Mutating a nanobody against a Mesorhizobium glycosyltransferase

The target was a glycosyltransferase family 1 protein from Mesorhizobium sp., possibly a single domain of it: MRILMVTDAWRPQVNGVVHTLERLTETLKSFDVAVDFLTPNIFRTLPLPTYPDIRLALTTPGHVARLIDAGKADHIHIVTEGPLGIMARRYCRNAGRPFTTSYHTRFPEYLSARLPVPESWAYRWLRDFHNSGQGTLVATQSLADDLSARGFTKLRPWTRGVDTDHFRPDKKKDLGFPGPVFLCVGRVANDLREASLAALNVDRAEARERAMRYSWKACAEMFLDTVEEALGTTRKLAA

The starting binder was a nanobody of 113 residues: EVQLVESGGGVVQPGGSLRLSCVASRISFVYLGMAWYRQTPGNQRDWLATIDYEGDANYADSVKGRFTVSRDNAKNTVYLQMNSLRPEDTALYYCRDENSGYWGQGTLVTVSS

A model of the two together, with the target as the first chain:
Amino acid sequence: MRILMVTDAWRPQVNGVVHTLERLTETLKSFDVAVDFLTPNIFRTLPLPTYPDIRLALTTPGHVARLIDAGKADHIHIVTEGPLGIMARRYCRNAGRPFTTSYHTRFPEYLSARLPVPESWAYRWLRDFHNSGQGTLVATQSLADDLSARGFTKLRPWTRGVDTDHFRPDKKKDLGFPGPVFLCVGRVANDLREASLAALNVDRAEARERAMRYSWKACAEMFLDTVEEALGTTRKLAA
Amino acid sequence: EVQLVESGGGVVQPGGSLRLSCVASRISFVYLGMAWYRQTPGNQRDWLATIDYEGDANYADSVKGRFTVSRDNAKNTVYLQMNSLRPEDTALYYCRDENSGYWGQGTLVTVSS
Repeated sequence: MRILMVTDAWRPQVNGVVHTLERLTETLKSFDVAVDFLTPNIFRTLPLPTYPDIRLALTTPGHVARLIDAGKADHIHIVTEGPLGIMARRYCRNAGRPFTTSYHTRFPEYLSARLPVPESWAYRWLRDFHNSGQGTLVATQSLADDLSARGFTKLRPWTRGVDTDHFRPDKKKDLGFPGPVFLCVGRVANDLREASLAALNVDRAEARERAMRYSWKACAEMFLDTVEEALGTTRKLAA
Repeated sequence: EVQLVESGGGVVQPGGSLRLSCVASRISFVYLGMAWYRQTPGNQRDWLATIDYEGDANYADSVKGRFTVSRDNAKNTVYLQMNSLRPEDTALYYCRDENSGYWGQGTLVTVSS
């Protein structure tokens, strides 16, 4: 199986989304799943003046559509809701192709703190974005419950018990390995690294590596379950 | 992982031309963001040109009009045609996949009389 991941967040950015995608892709090889990435790095970009780590791809919906068609992926997963994610969603809707998405952080709150954008407008837009897909992977059950209360549908939590309450310093050490996904990777990847180092003895590197492989295997299985459900739903609709 | 091999470097007189090649060995050539860079001793690598799968190319101002990047998708190869070469074009020339971040090993171009 060949999956195309469309992401506005990619190298050289150092963040949890990029790290999660790299680990997920490596793990998916053991399931005979090849992953390709459609990223800003294959286009000309412009930096944002107020967000120097974010670059805007100079491309068009038509160009993105032709690249998606040329890649001949079996499934399309939209990682982010930036310009490439928007164009990929437009392609999928126009072509009648199912897709899955990820929801990784409380981005509306982050955006509202920096720009004069009401959180309710951002959540409404994101709801419509993700609900047009066949399933949305969510980093924590707490976030999934909050999104469900806001009218998001087809949510697939990757882990249980990892939520925003784990951002407090006294709680970071309690985060489990399942769910090192997008919300977790920016903060939980640091906490997982710290907790792994603190819990290990002389054999720490080996024990840590085995625990990380188990966690990523579980994440890959949940991801593939979501993909298989999306493909099954599309085949029924197409018939 | 991407493997990139440059070739075509050599010694050329000022005003001369060279054509560099970069062969990529990877599964998904469609999503390779191929670029050319060059490096002089003691300096960082300078971006020269980028080309996408459909042949849309962009150039640094320092080489625009003299250098042309092209792509042969059937051969998984990217070319850099360098015309009107000057002594200041003497450098190690690298190809890179901007999507993966992998570099080739480089090919030396020397412009001298």

The site combined a target strand around Asp36, Phe37 and Leu38, helical residues including Ile42, Leu67, Ala70 and Gly71, and loop residues such as Trp10, Arg11 and Arg44. At the start, the binder's first recognition loop, CDR1, laid Tyr31 against the strand and helices. CDR2 reached the target's His63, Arg66 and Arg44, while CDR3 made hydrogen bonds around Trp10 and Arg11. Residues are numbered sequentially along each chain, without an antibody numbering scheme.

All structures and outcomes here came from a computational model and, though plausible, were not checked by experiment.

The first step, G33P in CDR1, was predicted to bind much more tightly and became the current lead. Gly33 had only grazed the target's Ile42, whereas the proline ring rested against it. The binder's Tyr31 also reached Ile42, and its Ser28 gained a backbone hydrogen bond to the target's Asp36, although a few contacts elsewhere were lost. Proline adds nonpolar surface and restricts the backbone, so it may have both covered Ile42 and steadied the loop.

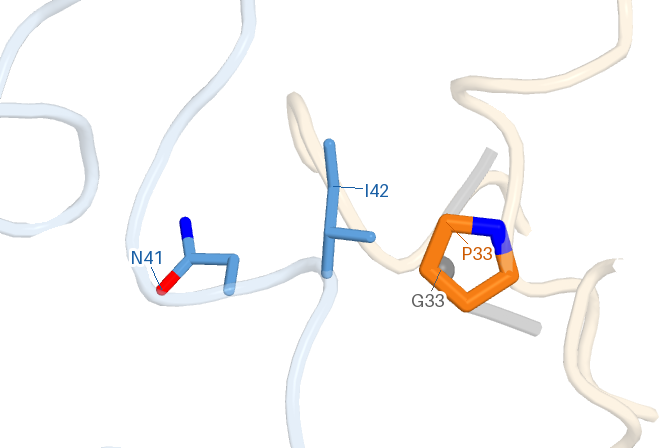
G33P beside the target's Asn41 and Ile42, with the old side chain in gray, the new one in orange and target residues in blue. Dashes in these pictures mark polar contacts in a single prediction; the description keeps to bonds found in a majority of the models.

With Y53P in CDR2, predicted binding was essentially unchanged, and the mutation was not kept. Tyr53 had lain at the fringe of the target's Leu67 and Ala70, while proline sat against Ile42. Next door, the binder's Glu54 traded its salt bridge with the target's Arg66 for a hydrogen bond to His63. The large aromatic ring seemed to have contributed little.

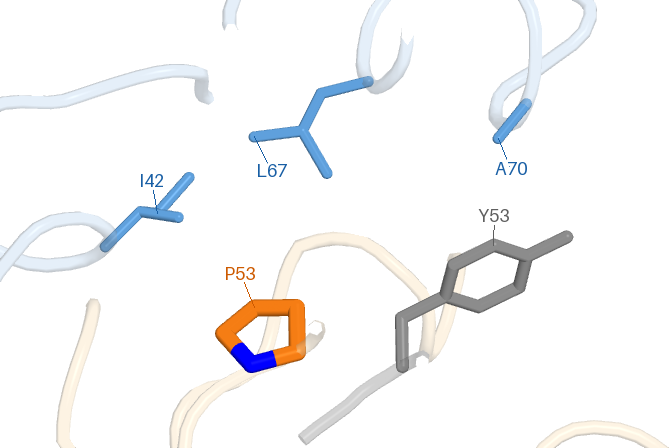
Y53P with the target's Ile42, Leu67 and Ala70.

Y31M+Y53H was predicted to destabilize the complex severely and was discarded. The model could not place this variant reliably, so its new contacts were unknown. In the lead, Tyr31 touched the target's Leu4, Asp36, Leu38, Ile42, Leu67 and Gly71 and hydrogen bonded to the backbone of Leu67. Flexible methionine might fill that space less well than a flat ring, but the accompanying histidine could also have mattered.

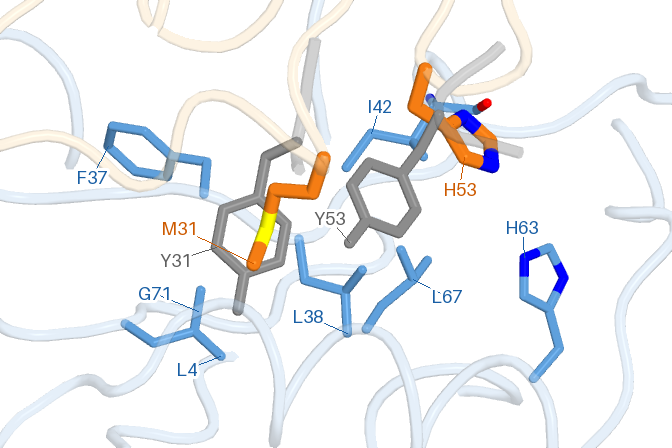
Y31M+Y53H near the target's Leu4, Leu38, Ile42, His63 and Leu67.

Y31F left predicted binding about where it was, so the lead retained tyrosine. Phenylalanine lacks only the hydroxyl group, and it lost the hydrogen bond to the target's Leu67 backbone while packing against all the same residues. This suggested that the ring did most of the work. A hydrogen bond can be worth little overall when its partners must give up water to form it.

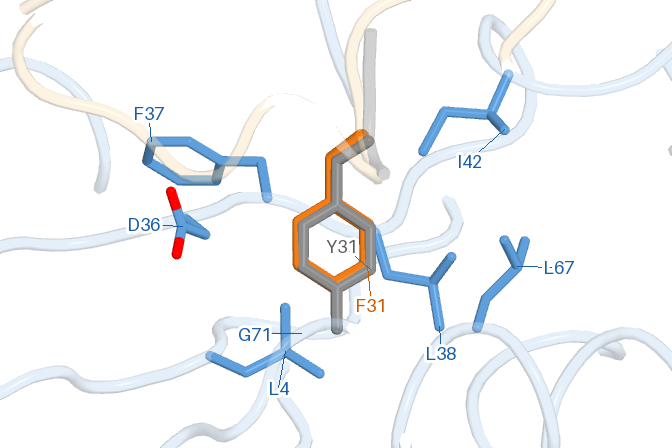
Y31F among the target's Leu4, Asp36, Leu38, Ile42, Leu67 and Gly71.

The next step, Y31E+Y53N, was predicted to bind far more weakly and was dropped. No trustworthy arrangement of the two proteins emerged. Glutamate in place of Tyr31 would bring a negative charge into largely nonpolar surroundings near the target's acidic Asp36. That was a plausible cause, although its effect could not be separated from that of Asn53.

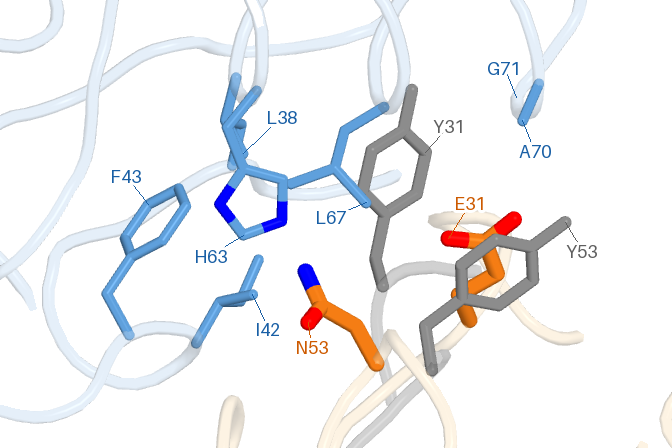
Y31E+Y53N laid onto the earlier design's pose, near the target's Leu38, Ile42, Leu67, Ala70 and Gly71.

S28R in CDR1 improved predicted binding and joined G33P in the current lead. Ser28 had hydrogen bonded to the target's Asp36 through both backbone and side chain. Arginine kept the backbone bond, lay against Arg2, Asp36 and Gly71, and added a hydrogen bond to the backbone of Gly71. The binder's Glu54 and Asn99 also gained hydrogen bonds, to His63 and Trp10 respectively. Arginine's reach apparently outweighed any repulsion from the target's positively charged Arg2.

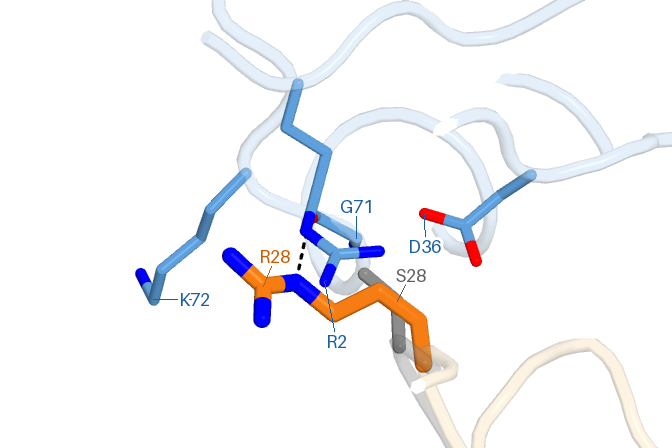
S28R with the target's Arg2, Asp36, Gly71 and Lys72.

Predicted binding fell sharply with N58Y in CDR2, which was rejected. Neither asparagine nor tyrosine held a persistent contact with the target, so local contacts did not explain the result. Elsewhere, the binder's Tyr53 settled against Leu67, but Arg28 lost its backbone bond to the target's Asp36, Val30 left Leu67, and Glu54 lost its bond to His63. The bulkier residue may have shifted how the whole nanobody sat.

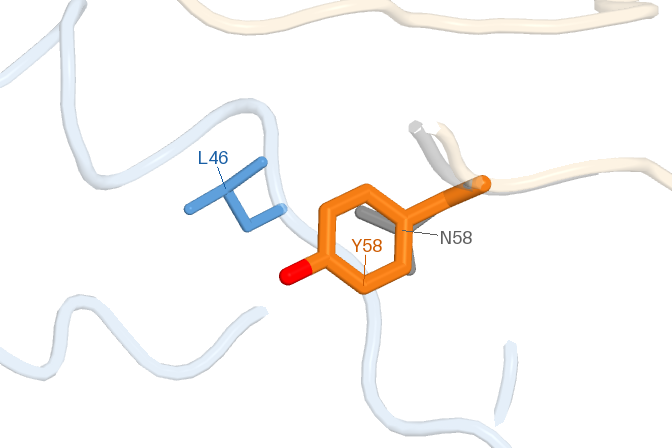
N58Y near the target's Leu46, with the old binder laid onto the new pose.

I27A+S100Y was predicted to stabilize the complex, and both mutations entered the current lead. In CDR1, Ile27 had brushed the target's Arg2 and Asp36, and alanine brushed only Asp36. In CDR3, Ser100 had hydrogen bonded to the target's Trp10. Tyrosine instead packed against Trp10 and Phe37 and bonded to the Phe37 backbone, while keeping its own backbone bond to Arg11. The binder's Asn99 gained a bond to Trp10, though Arg28 lost its packing against Gly71 and Tyr102 its bond to Arg11. The new aromatic contacts offered a likely explanation, but neither mutation was tested alone.

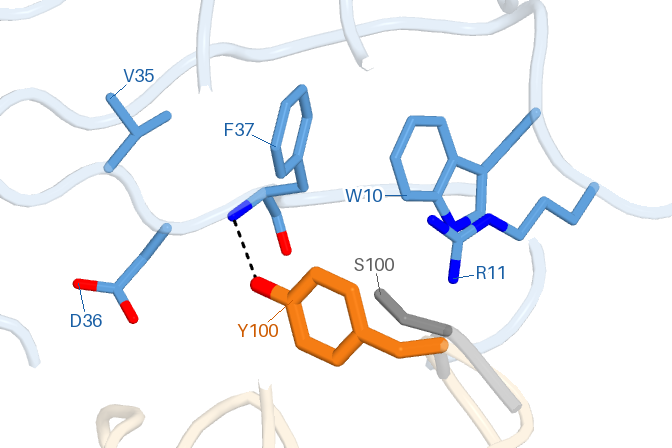
S100Y with the target's Trp10, Arg11 and Phe37.

N58D made no appreciable difference to predicted binding and was not adopted. Asn58 had only skimmed the target's Arg44, and the similarly sized aspartate formed a salt bridge with it. The binder's Asp56 already paired with that arginine, so a second negative charge may have added too little to repay the cost of shedding water.

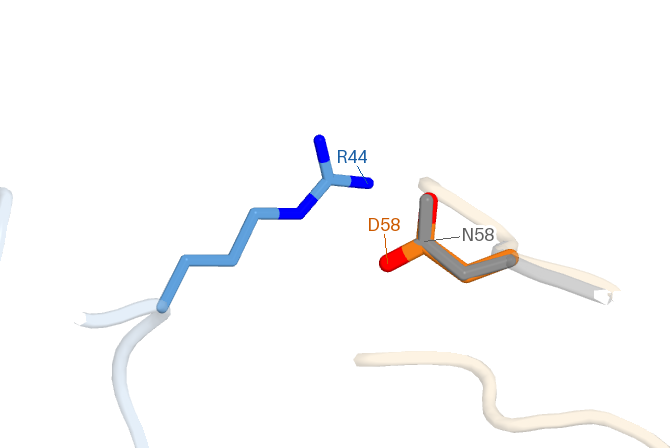
N58D beside the target's Arg44.

Predicted binding also held level with Y102N at the end of CDR3, and the lead stayed as it was. Tyr102 had made only glancing contact with the target's Arg11, and asparagine made no lasting contact. The position appeared peripheral in this lead.

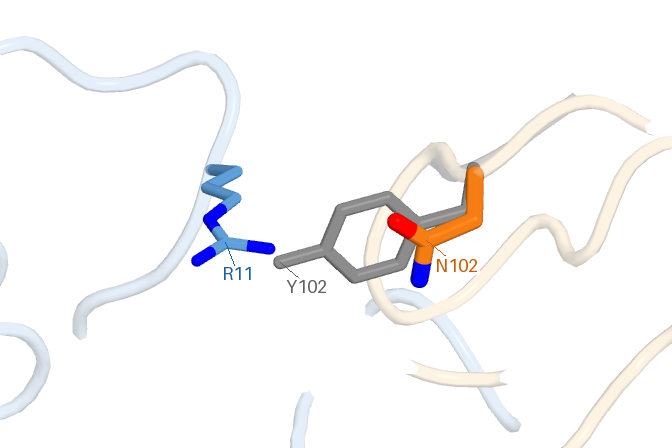
Y102N near the target's Arg11.

V30F in CDR1 was predicted to destabilize the complex greatly and was set aside. Valine had nestled against the target's Leu67 and Ala70, but phenylalanine made only light contact with Ala70 and Gly71. The binder's Arg28 exchanged its backbone bond to Asp36 for a salt bridge, Tyr31 gained a bond to the Gly71 backbone but left Leu38, and Asn99 lost a bond to Trp10. The ring was probably too large to sit against the helix without displacing the loop.

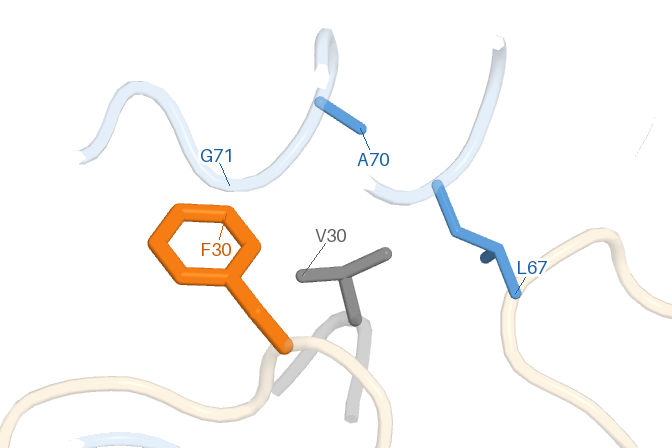
V30F with the target's Leu67, Ala70 and Gly71.

For R28L+N58D, predicted binding was greatly reduced, and the pair was not kept. Leucine touched the target's Asp36 and Gly71, but the position lost its hydrogen bonds to both, and the binder's Val30 came away from Leu67. Asp58 again paired with the target's Arg44. Because N58D alone had been neutral in the same lead, R28L was the likely cause. Relieving the like-charge encounter with Arg2 evidently did not compensate for the lost contacts.

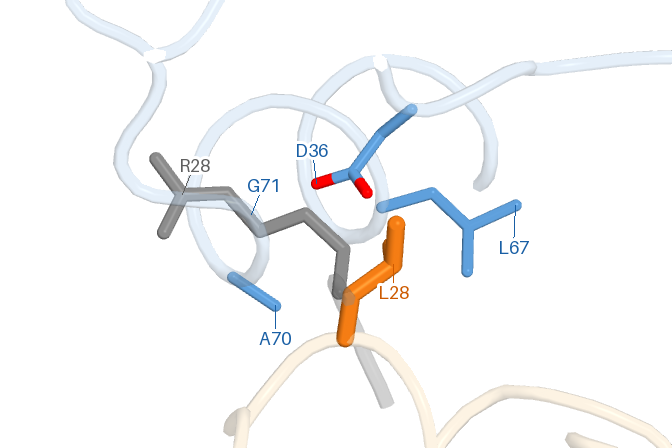
R28L with the target's Asp36, Leu67, Ala70 and Gly71, with the old binder laid onto the new pose.

Y31L+D56E was predicted to bind more weakly and did not replace the lead. Leu31 reached only the target's Asp36 and Ile42, giving up Leu4, Leu38, Leu67 and Gly71. Glu56 preserved the salt bridge that Asp56 had made with the target's Arg44. The binder's Tyr53 gained contact with Ala70, while Val30 lost Leu67 and Asn99 lost a bond to Trp10. The contacts pointed toward leucine underfilling the ring's space, though a cost from D56E could not be excluded.

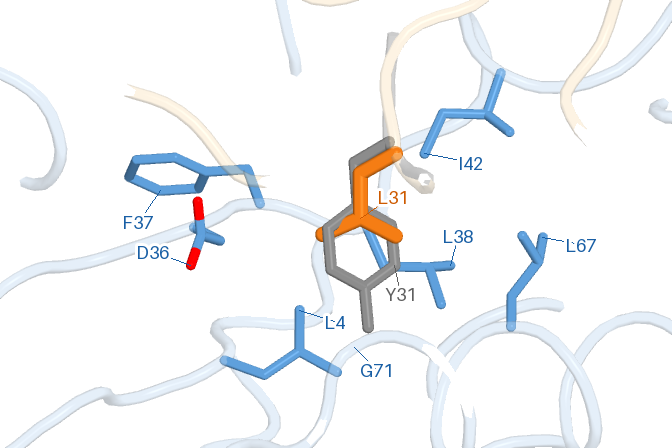
Y31L among the target's Leu4, Asp36, Leu38, Ile42, Leu67 and Gly71.

R28D+P33I brought a large loss of predicted binding and was rejected. The model found no dependable placement for it. Aspartate would put a short, negative side chain near the target's Asp36, and isoleucine would remove the backbone restraint of the proline that lay against Ile42. Either or both could have been responsible.

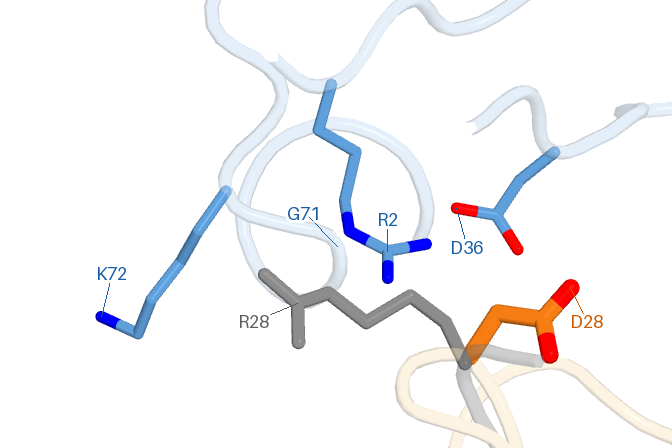
R28D laid onto the earlier design's pose, near the target's Arg2, Asp36, Gly71 and Lys72.

The best design overall carried I27A+S28R+G33P+S100Y. Its interface was modelled with confidence, and it was predicted to bind much more tightly than the starting nanobody.

Its sequence was: EVQLVESGGGVVQPGGSLRLSCVASRARFVYLPMAWYRQTPGNQRDWLATIDYEGDANYADSVKGRFTVSRDNAKNTVYLQMNSLRPEDTALYYCRDENYGYWGQGTLVTVSS

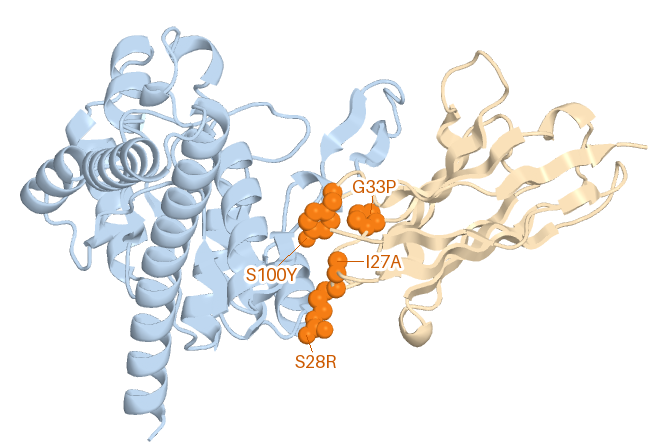
The whole final complex, with the target in pale blue, the binder in pale orange and the side chains that differ from the start as orange spheres.

The predictions favored a binder whose CDR1 fitted closely between the target's strand and helices. That meant an aromatic ring at binder position 31, either tyrosine or phenylalanine, proline at 33 against the target's Ile42, and a compact nonpolar residue such as valine at 30 against Leu67 and Ala70. At 28 they favored arginine, with hydrogen bonds to the target's Asp36 and Gly71. In CDR3, the best design used Asn99 for a network of hydrogen bonds and Tyr100, introduced together with Ala27, to cover the target's Trp10 and Phe37.

In CDR2, acidic Glu54 and Asp56 matched the target's Arg66 and Arg44, but another acid at 58 brought no predicted gain. Positions 53 and 102 each tolerated the loss of a ring. The predictions argued against bulky aromatics at 30 or 58 and leucine at 28. Less directly, since these came only in pairs of mutations, they also argued against nonaromatic residues at 31, an acid at 28 and giving up the proline at 33.